The starting design is a nanobody that sits across a helix and the neighbouring strands of its target, an HTH marR-type domain-containing protein from Aureimonas.

Target sequence: MPHLSKLTPIHIRALVRLDDGHGHMDSVGQEAERLSDAVLVACYELSRMGLVEASSGWRGTVWFRLTARGRTIREVGRT

Starting nanobody: QVQLQESGGGTVQPGGSLKLSCSAAPERTSIINFAGWFRQAPGQEREFVAGIQWRRGRAYYADSVKGRFTISRDNAMNAVYLQMNSVKAEDTAVYYCAALVSRAGVTGGPAYWYWGQGTQVTVSS

The predicted pose of the binder on its target:
Amino acid sequence: MPHLSKLTPIHIRALVRLDDGHGHMDSVGQEAERLSDAVLVACYELSRMGLVEASSGWRGTVWFRLTARGRTIREVGRT
Amino acid sequence: QVQLQESGGGTVQPGGSLKLSCSAAPERTSIINFAGWFRQAPGQEREFVAGIQWRRGRAYYADSVKGRFTISRDNAMNAVYLQMNSVKAEDTAVYYCAALVSRAGVTGGPAYWYWGQGTQVTVSS
Repeated sequence: MPHLSKLTPIHIRALVRLDDGHGHMDSVGQEAERLSDAVLVACYELSRMGLVEASSGWRGTVWFRLTARGRTIREVGRT
Repeated sequence: QVQLQESGGGTVQPGGSLKLSCSAAPERTSIINFAGWFRQAPGQEREFVAGIQWRRGRAYYADSVKGRFTISRDNAMNAVYLQMNSVKAEDTAVYYCAALVSRAGVTGGPAYWYWGQGTQVTVSS
């Protein structure tokens, strides 16, 4: 079980970025190349923790999105 | 779907240098999307160190190693290298080569992490 106390501010920023940044609907996630370096590094770490998942896109692009667990943790953090 | 083999670990003095190597042997139907290095010190979580996004070769670094470590790759040999300079005691850890790999020809399909066995780096004063 991943420890929520291990999440850093940049991890939280990454979860927010993948969730609903400023009115965007994101059913397919965000392309790695559109993320800042800090957010992208966090996404790699969150993927290891099971909160974010990666998938391949067209021409070998990489996309990140929240897992079910990651969405649950993001929703708890809003309260 | 990929075999990863690390080498180059060992003992180094503070302020010294060390180069880690990782060779990847992906299956023909596999695409490496990202490859790099994580590390784990005793009692700590495994943390990201540096990596390369394979599509365009862009390198990424954890803040703790920026300016001291350099990651590079050899596409023809499917190899990734970590040049560690100005090492500190805090760099002591087992370093794991890691790759994020997906299946060719499947858009939207999952990518999975594959890990090497790890190589010990010890910075001794």

Residues are numbered sequentially along each chain, not by an antibody scheme. The binder's CDR2 arginines pair with target E33 and D37, its CDR3 backbone hydrogen bonds to the target strand at A54 and S56, and its framework rests on the target helix around V41 and R48. All structures and binding effects here, however reasonable they look, are computed and have not been measured. Each design alters the parent sequence, meaning the best so far, and its changes are kept only if it is predicted to bind better.

What does Q53W do in CDR2? It is predicted to be neutral. Glutamine only grazes target A32, E33, L40 and Y44, whereas tryptophan packs against the first three. Some packing is lost elsewhere, including that of binder F34 on target Y44, which may cancel the gain.

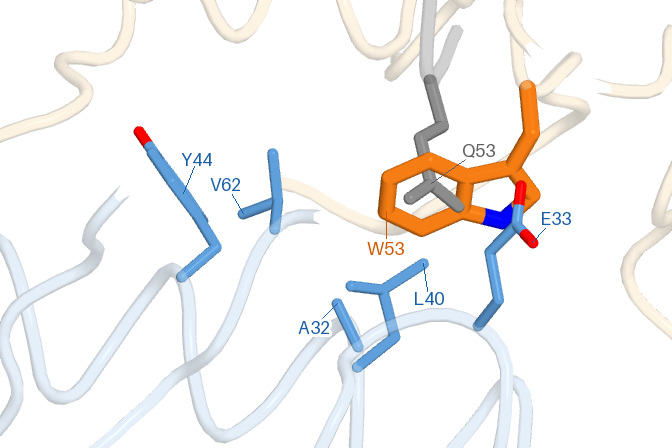
Q53W beside target A32, E33 and L40, with the old side chain gray, the new one orange and target residues blue. Only one of the repeated predictions is pictured each time, with dashes for its possible hydrogen bonds; some don't hold up in repeat predictions, and the text doesn't count them.

How does G108D fare in CDR3? The design is predicted to bind worse. Glycine makes a backbone hydrogen bond with target S56, and with aspartate the binder cannot be placed reliably. This close approach of the chains may leave no room for a side chain.

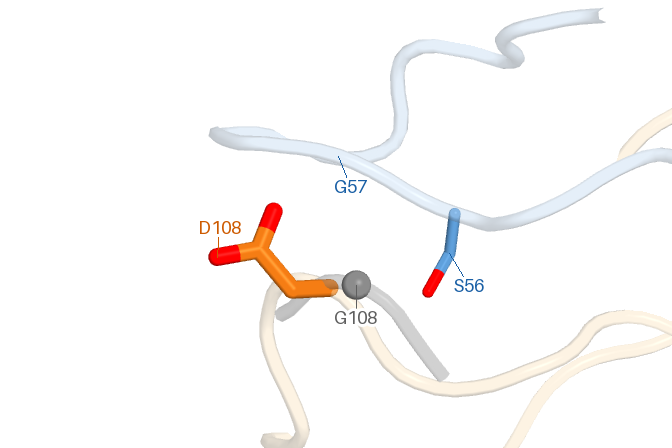
G108D beside target S56 and G57.

What follows from R55Y/R58Y/V106L? Predicted binding stays about the same. The salt bridges from the two arginines to target E33 and D37 go, as does the backbone bond from binder position 106 to target S56. New hydrogen bonds from binder N33 and S102 may compensate, along with Y55 lying against target R59.

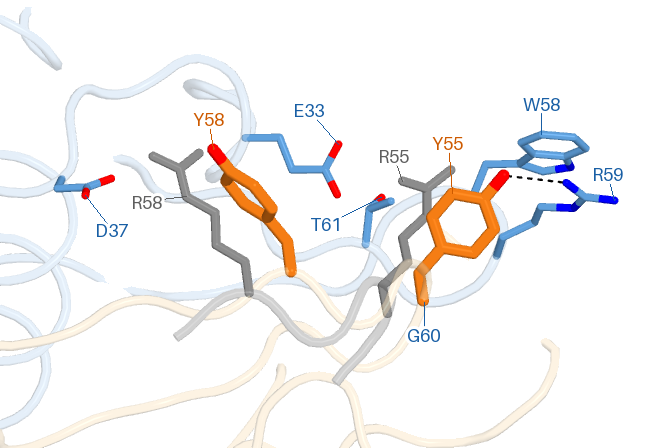
R55Y and R58Y near target E33, D37, R59 and T61.

What is the effect of Q53F? The modelled interface improves, and this design becomes the parent sequence. Phenylalanine turns glutamine's glancing contacts into packing on target A32, E33 and L40, and also reaches V62. Since tryptophan brings no net gain, this largely nonpolar patch seems to select for shape as well as hydrophobicity.

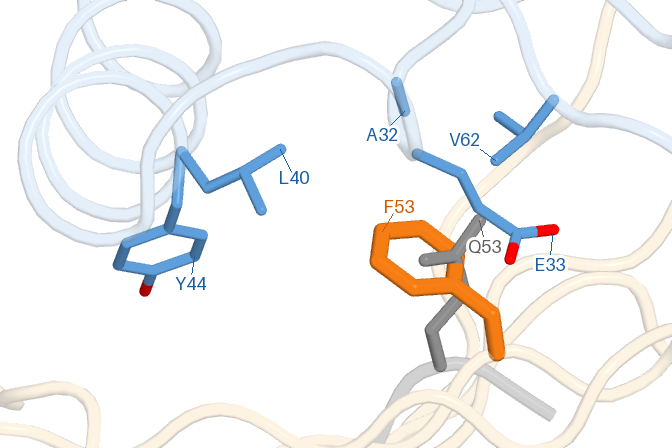
Q53F among target A32, E33, L40 and V62.

What happens with R58I? The predicted effect is negative. Arginine forms a salt bridge with target D37 and hydrogen bonds to the backbone of target E33 and L35. Isoleucine, short and nonpolar, can do neither and only brushes E33, which likely explains the loss.

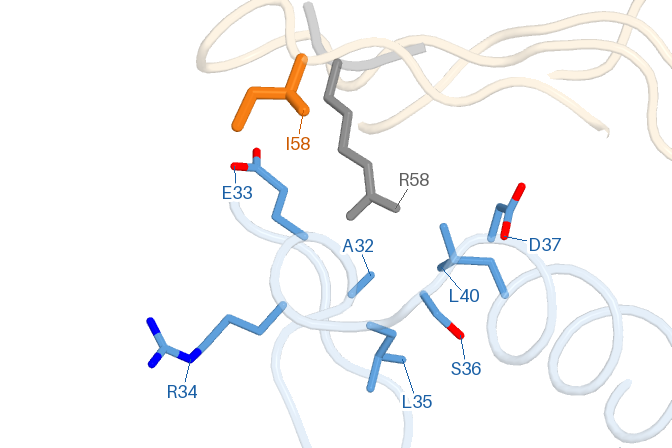
R58I near target E33, L35 and D37.

How does the binder respond to L100D? It is predicted to bind far worse. Leucine lies against target A54 and F64, while the aspartate design has no dependable bound arrangement. Burying a charge against this nonpolar surface would probably be costly.

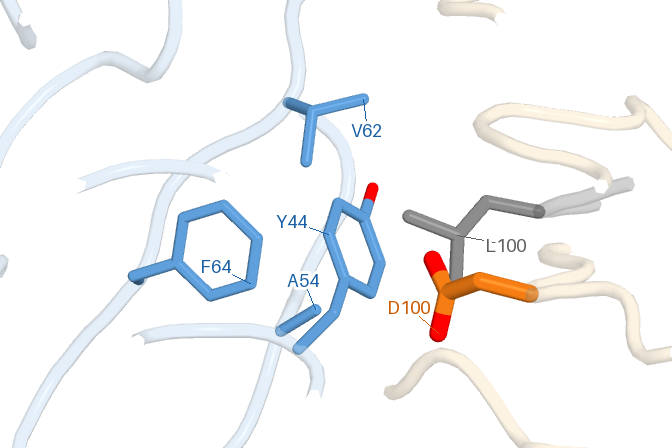
L100D facing target A54, V62 and F64.

What does R55L/Y112N/F-for-W at 113, written R55L/Y112N/W113F, bring? The combination is predicted to be beneficial, and all three changes enter the parent sequence. Binder L55 still touches target R59 but no longer puts a positive charge beside it, and binder R56 gains salt bridges to target E31 and E33. Binder F113 keeps the packing on target Y44, and position 112 has no lasting contact before or after. This design alone cannot apportion the credit.

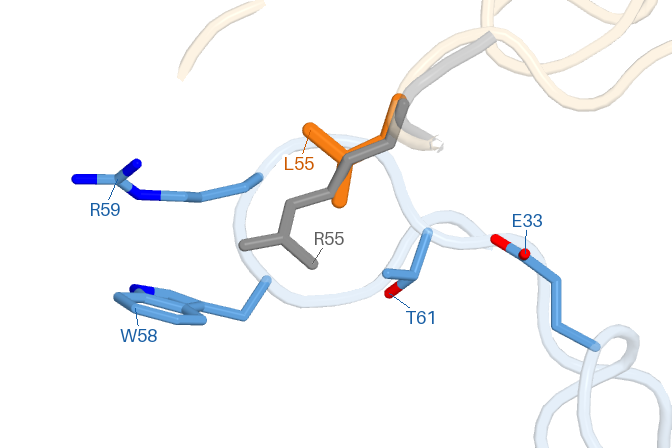
R55L near target E33, R59 and T61.

Where does I31Y/F53I/R58S lead? The modelled interface deteriorates sharply, and the binder shifts on the target. Y31 gains packing on target R59 and G60, but I53 loses the ring's contacts with target A32, E33 and V62, and S58 gives up the salt bridge to target D37. Weakening two CDR2 anchors together is a plausible cause, though the changes are not separated.

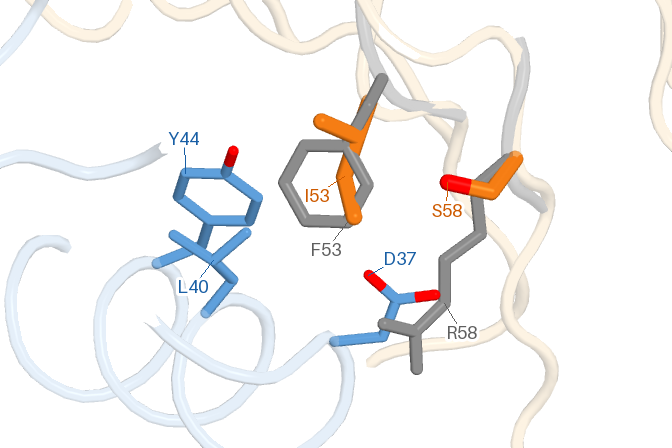
F53I and R58S near target D37, L40 and Y44, with the old binder laid onto the new pose.

What comes of L100Q? It is predicted to be deleterious. Leucine's packing on target A54 and V62 fades to a light touch, and binder F113 loses its contact with target Y44. Even without a charge, a polar amide seems a poor match for this patch.

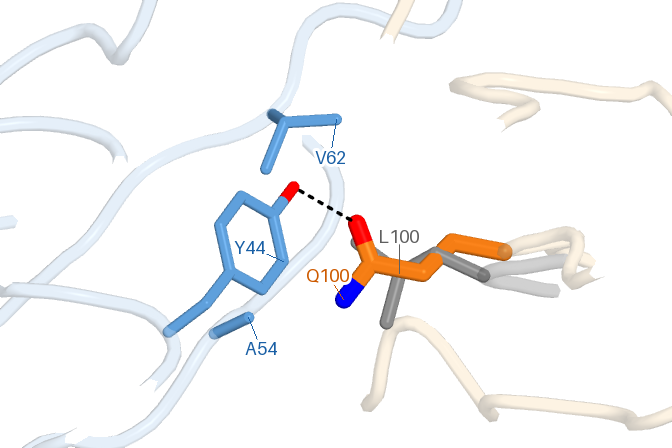
L100Q facing target Y44, A54 and V62.

What if L55R restores the original arginine? The design is predicted to bind worse. Arginine gains a salt bridge to target E31 and a bond to the backbone of target R59, but binder R56 loses its bridges to target E31 and E33. The adjacent arginines may compete for the same acidic patch, which suggests that R55L contributes to the earlier gain.

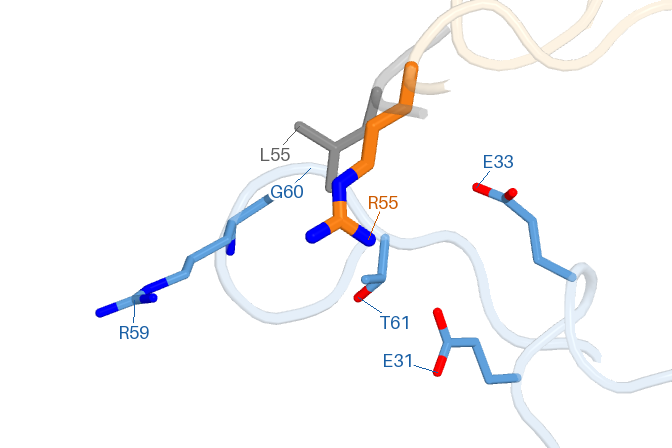
L55R near target E31, E33 and R59.

How does L100F/G109S/F113M compare with the parent sequence? The predicted effect is neutral. F100 keeps contact with target V62, and S109 keeps the backbone bond to target S56. M113 leaves target Y44, but binder F48 now packs there, perhaps making up for it.

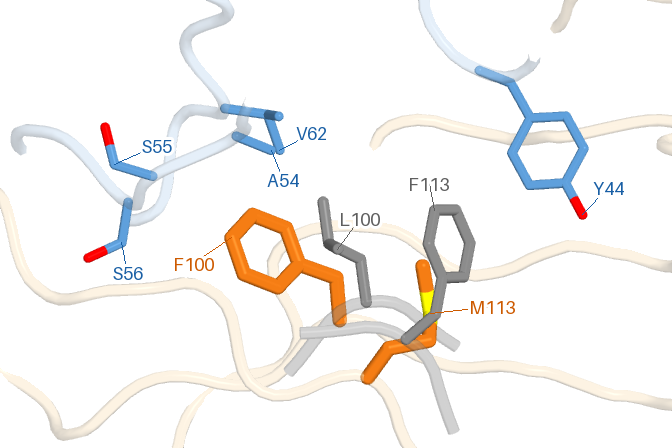
L100F and F113M near target Y44, A54 and V62.

And L100F/S102E/A111P? The modelled interface deteriorates. F100 packs broadly on the target strands, but binder positions 102 and 108 lose their hydrogen bonds to target S56. Proline has no backbone NH to donate, and P111 loses alanine's bond to target A54. Disrupted strand pairing is a likely cause, although no change is isolated.

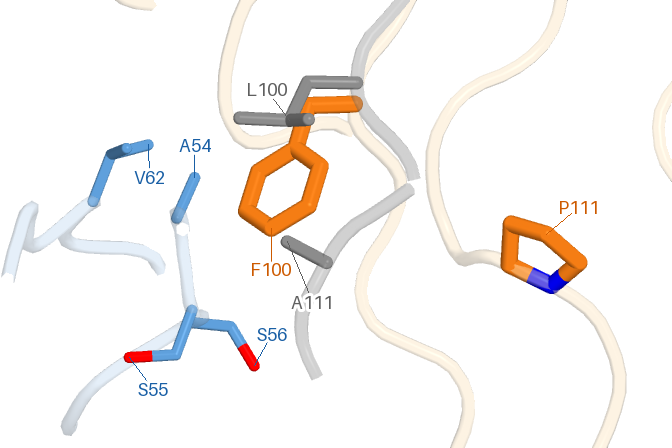
L100F and A111P beside target A54, S55, S56 and V62.

What is the result of N33Q/T107P/G109E? These changes are predicted to be deleterious. Q33 trades hydrogen bonds to target S56 and G60 for packing on V62, and P107 loses threonine's contact with target G57. E109 retains its backbone bond to target S56, so the other two changes are the likelier causes.

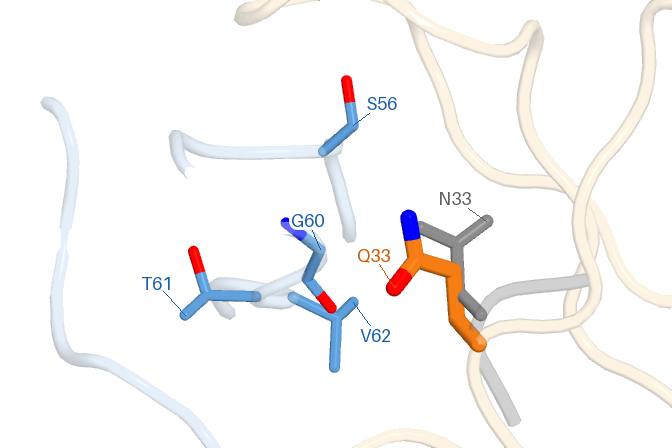
N33Q near target S56, G60 and V62.

What does L55S do? Predicted binding is essentially unchanged. Serine replaces leucine's packing on target R59 with a hydrogen bond to target E33 and contact with T61. Leucine's advantage over arginine may therefore owe more to lacking a charge than to being hydrophobic.

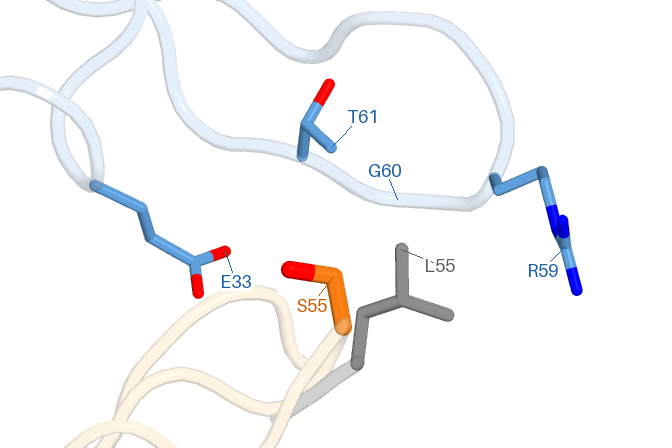
L55S near target E33, R59 and T61.

How does I31T/F34M/F53W turn out? It is predicted to bind worse. W53 keeps phenylalanine's contacts and adds target F64, but T31 and M34 lose the faint contacts at their positions, and binder N33 loses its hydrogen bonds to target S56 and G60. Either the larger ring or the CDR1 changes could be unsettling that loop.

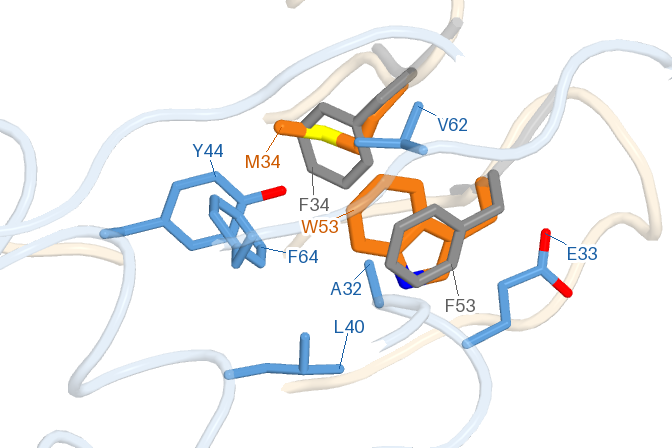
F53W and F34M near target A32, L40, V62 and F64.

What happens with A111L? The predicted effect is positive, and the change joins the parent sequence. Leucine preserves the backbone bond to target A54 and extends alanine's packing from target A54 and S55 to S56 and V62. It appears to cover more of the strand surface while leaving the backbone pairing intact.

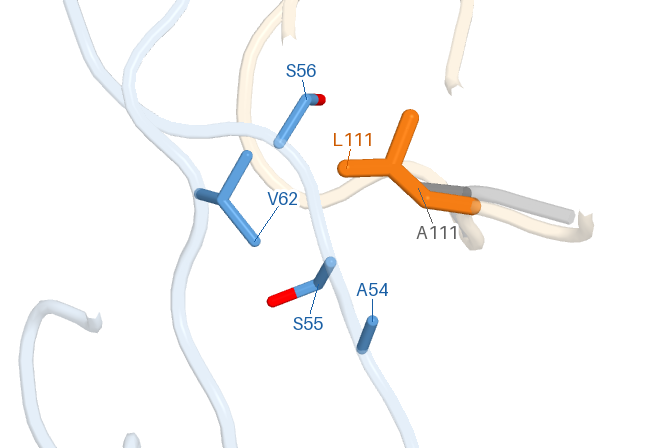
A111L against target A54, S55, S56 and V62.

How does G109D fare? It is predicted to be neutral. Aspartate makes the same backbone bonds to target S56 as glycine. The contact here runs through the main chain, which may be why this position accepts a residue that its neighbour, binder position 108, does not.

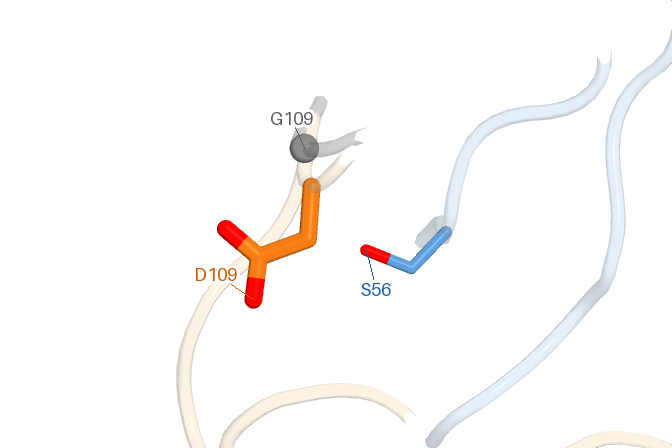
G109D beside target S56.

What is the effect of L100Y? The modelled interface holds steady, so leucine stays. Tyrosine keeps the packing on target V62 and adds A54. An aromatic ring apparently serves as well as leucine, supplying nonpolar surface that aspartate and glutamine lack.

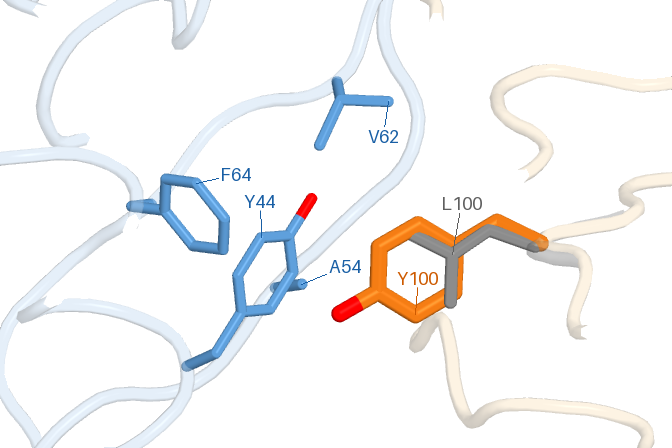
L100Y facing target Y44, A54, V62 and F64.

The best design overall carries Q53F/R55L/A111L/Y112N/W113F. It is predicted to bind far better than the starting nanobody, and its interface is modelled with confidence.

Final sequence: QVQLQESGGGTVQPGGSLKLSCSAAPERTSIINFAGWFRQAPGQEREFVAGIFWLRGRAYYADSVKGRFTISRDNAMNAVYLQMNSVKAEDTAVYYCAALVSRAGVTGGPLNFYWGQGTQVTVSS

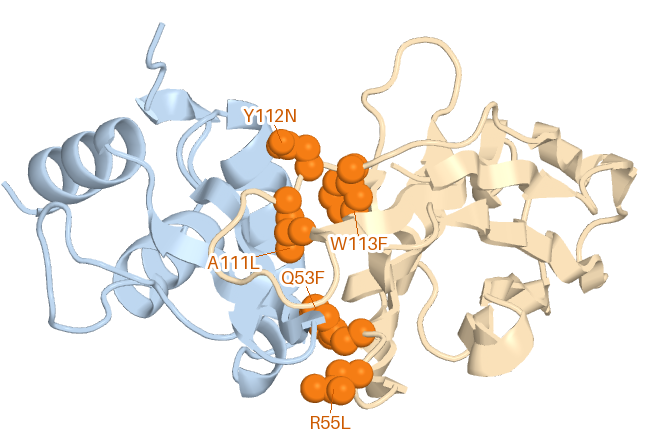
The final complex, with the target pale blue, the binder pale orange and the side chains that differ from the start as orange spheres.

The predictions favor a binder that covers the nonpolar surface around target L40, A54 and V62. That means phenylalanine at binder position 53, leucine at 111, and leucine or an aromatic ring at 100, with F113 resting on target Y44. Tryptophan at 53 offers no gain, and aspartate or glutamine at 100 is best avoided.

At the acidic patch of target E31, E33 and D37, they favor arginine at binder positions 56 and 58, but an uncharged residue such as leucine or serine at 55, next to target R59. Along target A54 to S56, they favor unbroken backbone pairing through binder positions 108, 109 and 111. Position 109 tolerates aspartate, while 108 is best left as glycine. Keeping binder N33 and avoiding proline at 107 and 111 also look prudent, though that evidence comes only from combined changes.